User: The target is a hemerythrin-like domain-containing protein from Thiothrix.

Target sequence: MHIAENAFMPQEIPAMTQLHEEERVMLNKLYTLLAQATPDTAAIDAQLDALYHHTTAHFEQENHNMLLIEFRPYPVHKDEHDLALSAMSAAFDHWKTSRDLPALRHYLETELPAWLQQHIATMDMITARFLKMHQDKGGVLEFA

Starting minibinder: MRRLRRVLRFLRRFVRRARRRGVTRNRVYHYRNITLFVSPRYVIAVYEDDDGDLYLFEFDLRRR

Folding the sequences together gives this model.
Amino acid sequence: MHIAENAFMPQEIPAMTQLHEEERVMLNKLYTLLAQATPDTAAIDAQLDALYHHTTAHFEQENHNMLLIEFRPYPVHKDEHDLALSAMSAAFDHWKTSRDLPALRHYLETELPAWLQQHIATMDMITARFLKMHQDKGGVLEFA
Amino acid sequence: MRRLRRVLRFLRRFVRRARRRGVTRNRVYHYRNITLFVSPRYVIAVYEDDDGDLYLFEFDLRRR
Repeated sequence: MHIAENAFMPQEIPAMTQLHEEERVMLNKLYTLLAQATPDTAAIDAQLDALYHHTTAHFEQENHNMLLIEFRPYPVHKDEHDLALSAMSAAFDHWKTSRDLPALRHYLETELPAWLQQHIATMDMITARFLKMHQDKGGVLEFA
Repeated sequence: MRRLRRVLRFLRRFVRRARRRGVTRNRVYHYRNITLFVSPRYVIAVYEDDDGDLYLFEFDLRRR
């Protein structure tokens, strides 16, 4: 499994594009670890923790900027972030408890990338366009 | 103009249905060039036309 460089739609806010690119790279690193004949569970666990922290920080930055500009769809967009983090947490906890490799592979290789692709192309694209409009009017945005 | 009228007609029907049935949780729907942010209080629709311009429509579900 490999997510190509052009798989995720670029955003009108470069910082958002960078965060999505980082997510893609972290996923591809996980796919390499999962493809090993004997799984290195310590390396996998470390990369899962890194992905979870990155995703959390990414969503918090988007949520924060949506609040700064009073983005009207914010509650619904934030709910989608919360649901995605809950699903990630559940998949990673299941892996830690049971070492169920097929379930972890299904989440990381199918469920998460499909969700990311749709979320980036729709909700993030809309958010980025409104953030860009705010910034073009001299408004402040905050990136980590 | 003709395409935007079709979009508004779709949105009015969607909102009428949402008001009648009630909305109990937040949901997102994607229909071609329309993204619908739905909550118990409102429907916010964002439509992207062929030129890439975004239109935002907000319908209050608690008022008519």

Model: All structures and binding effects here are model predictions, so experiments could show something different.

User: The first mutant combines binder edits N26W, V28R and V38L. N26 contacts target V76 and hydrogen-bonds to D79, V28 lies against target E80 and M123, and V38 only grazes V76. What happens?

Model: The combination is expected to reduce affinity sharply. The binder shifts, and W26 meets target V76, E80 and M123, hydrogen-bonding to E80 instead of D79. R28 and L38 find no steady partner. Bulk at 26 or charge at 28 may disrupt the fit, but neither is tested alone.

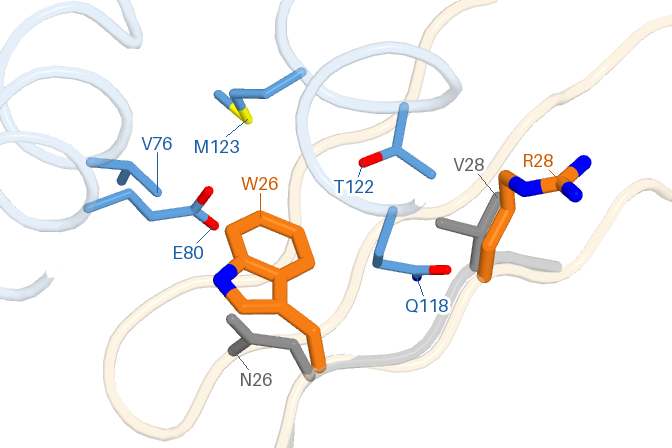
N26W and V28R near target V76, E80 and M123, with the old binder overlaid on the new pose, old side chains gray, new ones orange and target residues blue. Each close-up shows one of several predicted models, with close polar atoms joined by dashes; the discussion ignores those that don't recur across predictions.

User: What about L56Q? The binder's L56 rests on target F130.

Model: Affinity is expected to drop. Q56 only brushes target R72 and F130, probably because a polar amide covers an aromatic ring less well than leucine does.

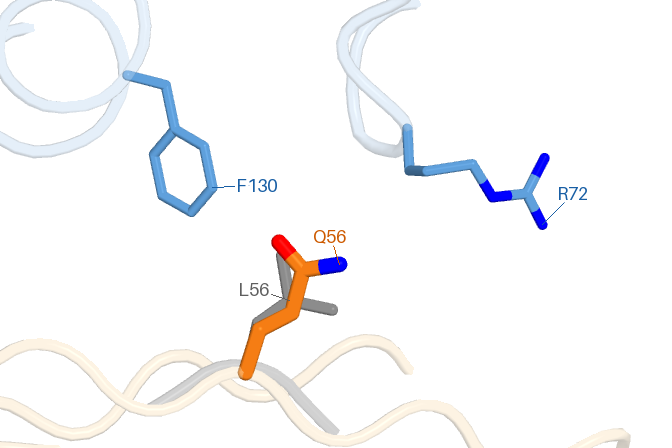
L56Q with target R72 and F130.

User: F37 sits on the binder's second strand, against target P73, V76, M123 and I126. What does F37W do?

Model: It is expected to reduce affinity. W37 keeps those partners and adds target F71 and H77, so the contacts don't explain the loss. The larger ring may fit awkwardly among its present neighbors.

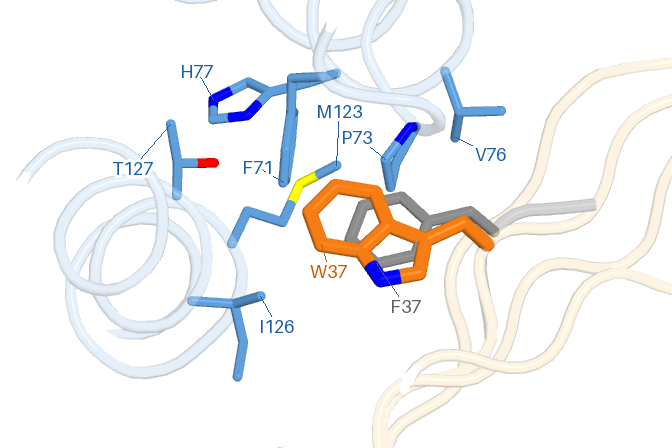
F37W with target F71, P73, V76, H77, M123 and I126.

User: And V46I, on the third strand, where valine touches target I126?

Model: Lower affinity is expected here too. I46 reaches target F130 as well as I126, and the contacts show no obvious penalty. Perhaps the extra methyl group crowds the site.

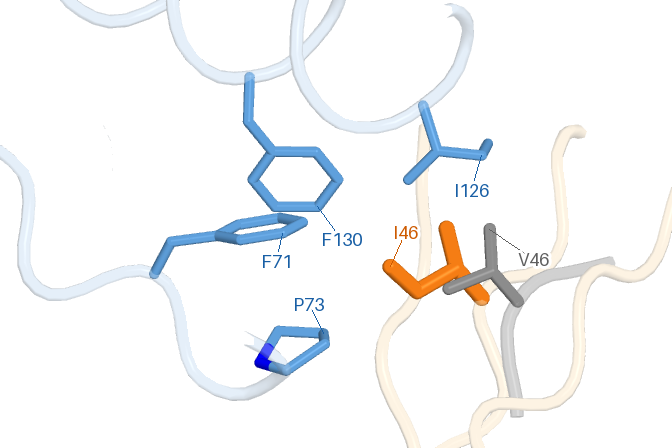
V46I with target F71, P73, I126 and F130.

User: L11S changes a residue in the binder's helix that has no steady contact with the target. Does it matter?

Model: The edit is expected to reduce affinity, although S11 makes no steady contact either. The effect may be indirect: serine is less hydrophobic and less helix-friendly than leucine, and could loosen the binder's fold.

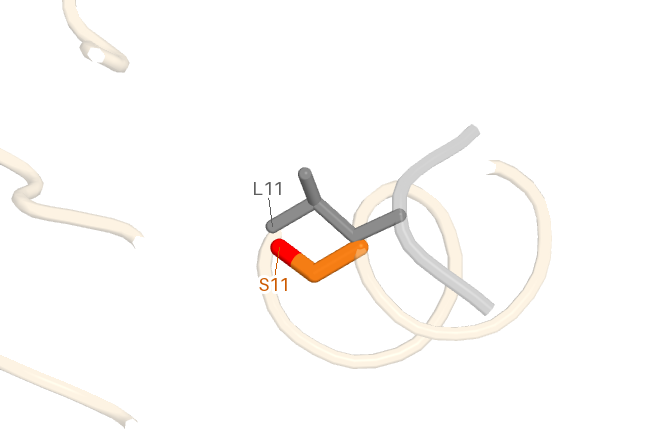
L11S, with no target residue close enough to be drawn.

User: Next come R27E, I44V and V46I together. R27 grazes target V76, I44 lies against R72 and P73, and V46 touches I126.

Model: A large loss of affinity is expected. E27 has no steady partner, V44 keeps target P73 but loses R72, and I46 again adds F130. V46I is already unfavorable alone, and a negative charge at 27 might also be repelled by the target's nearby D79 and E80.

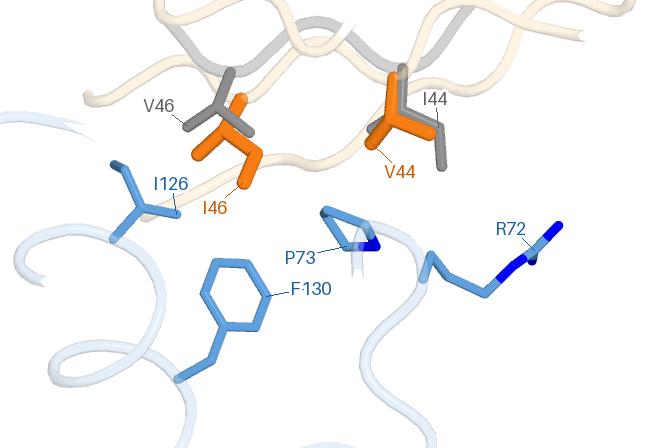
I44V and V46I with target R72, P73, I126 and F130.

User: How about I44V, L54K and E58V? I44 contacts target R72 and P73, L54 rests on R129 and F130, and E58 forms a salt bridge with R72.

Model: These edits are expected to reduce affinity greatly, and no reliable bound arrangement emerges. Plausibly, lysine is unwelcome beside the target's positive R129, while valine at 58 cannot pair with R72.

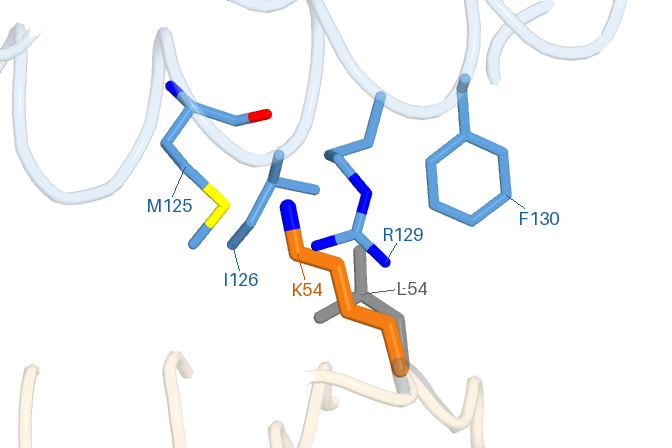
L54K overlaid on the earlier design's pose, with target M125, I126, R129 and F130.

User: Consider V28A, Y42L and L56I. V28 touches target E80 and M123, Y42 hydrogen-bonds to the backbone of R72, and L56 covers F130.

Model: Affinity is expected to fall. The binder moves, bringing A28 against target T122 and M123, with a backbone hydrogen bond to Q118. I56 touches R72 and F130, while L42 has no steady contact. The new contacts may not make up for a smaller side chain at 28 and the missing tyrosine.

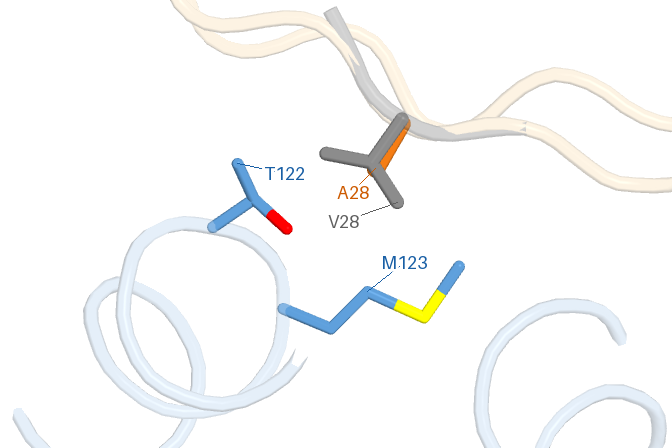
V28A near target T122 and M123, with the old binder overlaid on the new pose.

User: What does H30R do? H30, on the binder's first strand, contacts target Q118 and T122.

Model: This edit is expected to enhance affinity, and the mutant becomes the baseline. R30 keeps target T122 but not Q118, and forms no salt bridge. Elsewhere, binder V46 gains target F130 and binder L56 gains R72. The flexible arginine may let the sheet settle better, though V46I brings similar contacts without a benefit, so they are not a full explanation.

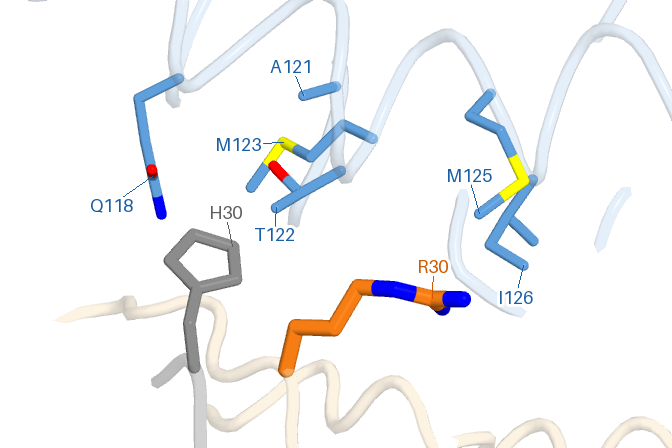
H30R with target Q118, A121, T122, M123, M125 and I126.

User: On that baseline, what about Y42F, L54I and E58K? Y42 now touches target V76, L54 contacts R129, F130 and M133, and E58 still pairs with R72.

Model: Expect much lower affinity, with no dependable pose predicted. Lysine at 58 would replace attraction to target R72 with repulsion, a likely contributor, although the other edits could also matter.

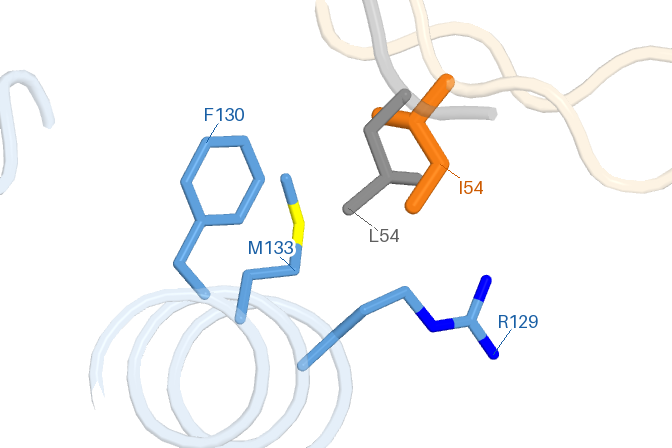
L54I with target R129, F130 and M133.

User: And F37H, L54M and E58Q? F37 lies against target P73, V76, M123 and I126, L54 against R129, F130 and M133, and E58 pairs with R72.

Model: The mutant is expected to reduce affinity steeply, and its placement on the target is again uncertain. Histidine brings polarity to a hydrophobic patch, and glutamine removes the charge facing R72. Each mutant so far without a reliable pose changes both 54 and 58, so their roles cannot be separated.

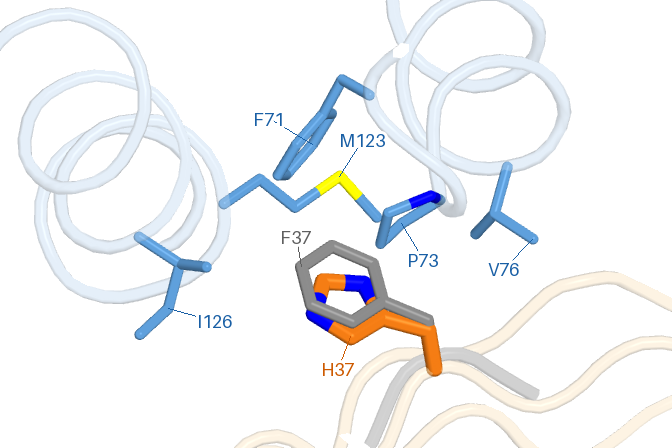
F37H overlaid on the earlier design's pose, with target F71, P73, V76, M123 and I126.

User: Now V28F, F37W and I44V. V28 currently touches target T122 and M123, F37 covers P73, V76, M123 and I126, and I44 contacts R72 and P73.

Model: Together they are expected to enhance affinity, giving a new baseline that also retains R30. F28 and V44 keep the same partners, while W37 adds target H77. Since F37W alone is unfavorable in the starting design, context seems to matter. The smaller V44 may make room for tryptophan while F28 covers more of T122 and M123, but no single edit can take the credit.

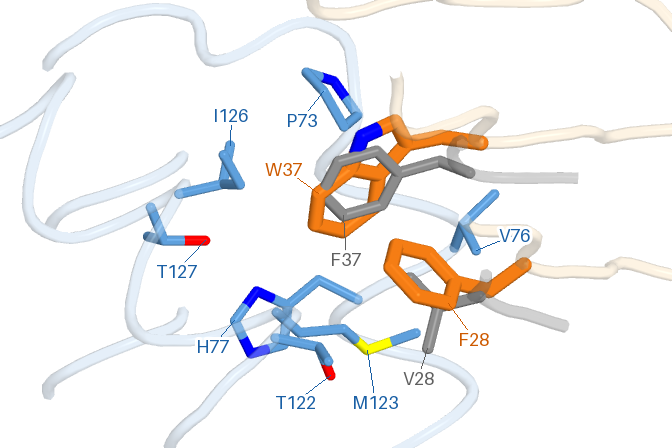
F37W and V28F with target P73, V76, H77, T122, M123 and I126.

User: From there, what about N26F, R27E and S39T? N26 still contacts target V76 and hydrogen-bonds to D79, while R27 and S39 skim V76.

Model: Affinity is expected to drop substantially. F26 moves to target E80 and M123, E27 has no steady contact, and T39 still skims V76. Binder F28 loses M123, and W37 loses H77. As with N26W, an aromatic ring at 26 seems to intrude on its neighbors' territory while giving up the D79 bond, though the charge reversal could contribute.

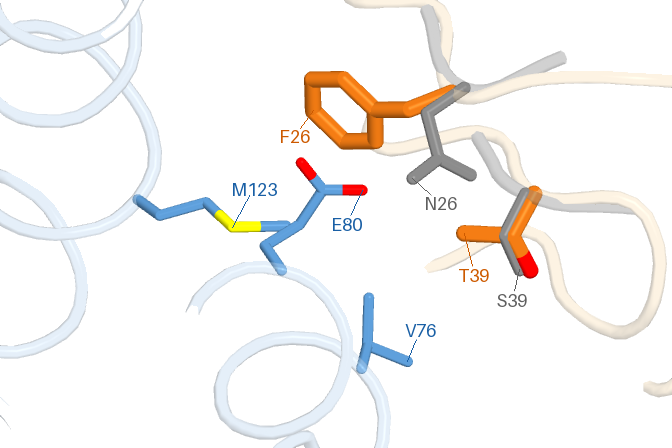
N26F and S39T near target V76, E80 and M123, with the old binder overlaid on the new pose.

User: Take W37N, S39F and V44Q. W37 spans target P73, V76, H77, M123 and I126, S39 grazes V76, and V44 touches R72 and P73.

Model: The expected result is a major reduction in affinity. The binder repositions: N37 hydrogen-bonds to the backbone of target T122, F39 meets T122 and M123, and Q44 touches I126. Binder N26 loses D79. Polar side chains at 37 and 44 probably cannot hold the hydrophobic patch around P73.

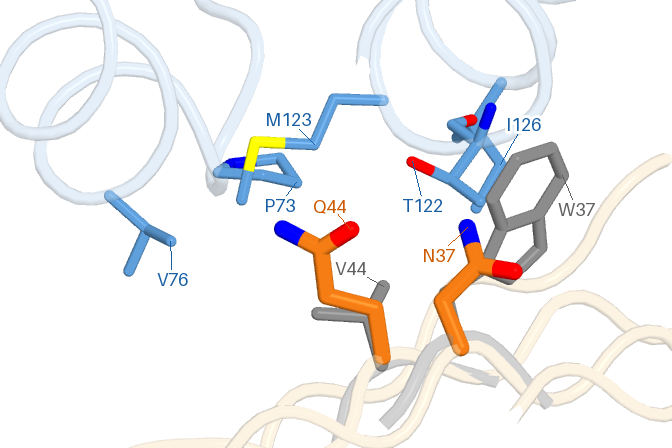
W37N and V44Q near target P73, V76, T122, M123 and I126, with the old binder overlaid on the new pose.

User: What about R27Q, Y42F and E58D? R27 brushes target V76, Y42 now only grazes R72, and E58 forms its salt bridge with R72.

Model: This set is expected to reduce affinity. Q27 has no steady partner, but F42 contacts target R72, P73 and V76, and D58 keeps the salt bridge. Binder L56 loses R72, perhaps because the shorter aspartate holds that arginine differently. The contacts leave the cause unclear.

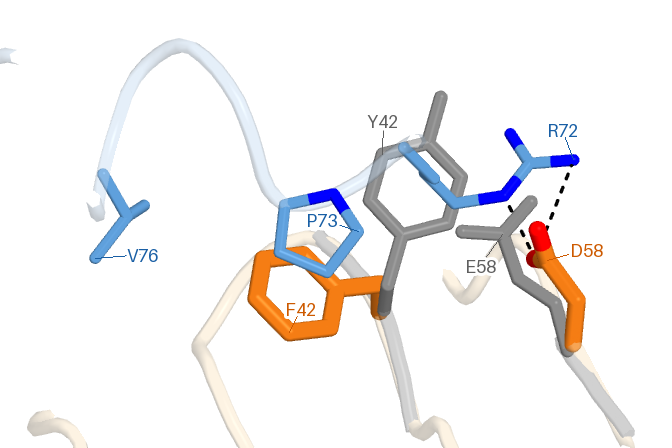
Y42F and E58D near target R72, P73 and V76, with the old binder overlaid on the new pose.

User: And W37I alone, replacing the ring that covers target P73, V76, H77, M123 and I126?

Model: Affinity is expected to fall sharply. I37 keeps target P73, V76 and M123 but loses H77 and I126, and binder G52 loses its backbone hydrogen bond to R129. Hydrophobicity alone appears insufficient, and a broad ring is probably needed to span these helices.

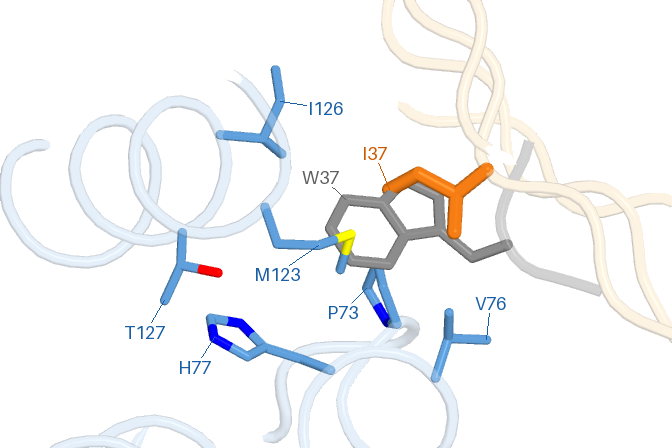
W37I with target P73, V76, H77, M123, I126 and T127.

User: Which design is best overall?

Model: The baseline carrying V28F, H30R, F37W and I44V. It has a confidently modelled interface and is expected to have much higher affinity than the start.

Final sequence: MRRLRRVLRFLRRFVRRARRRGVTRNRFYRYRNITLWVSPRYVVAVYEDDDGDLYLFEFDLRRR

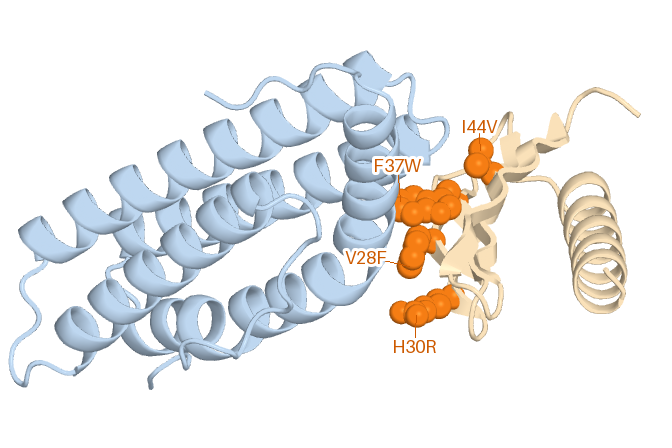
The whole final complex, with the target pale blue, the binder pale orange and side chains that differ from the start as orange spheres.

User: What does this target want from a binder?

Model: The predictions favor a hydrophobic sheet face centered on an aromatic residue at binder position 37, covering target P73, V76, M123 and I126. Tryptophan is favored there in the company of F28, against target T122 and M123, and V44, against R72 and P73. Arginine is preferred to histidine at 30. Binder V46, L54 and L56 supply aliphatic cover for target F130, with valine preferred to isoleucine at 46.

Around that center, the favored design has polar anchors: binder N26 bonds to target D79, E58 pairs with R72, and both E48 and the G52 backbone engage R129.

The predictions argue against small or polar residues at 37, glutamine at 56 and serine at helix position 11. Aromatics at 26, glutamate at 27, and changing L54 while removing the negative charge at 58 also look unfavorable, though that evidence comes only from combined edits. Extra contacts alone do not ensure higher predicted affinity, so each side chain is best judged together with its neighbors.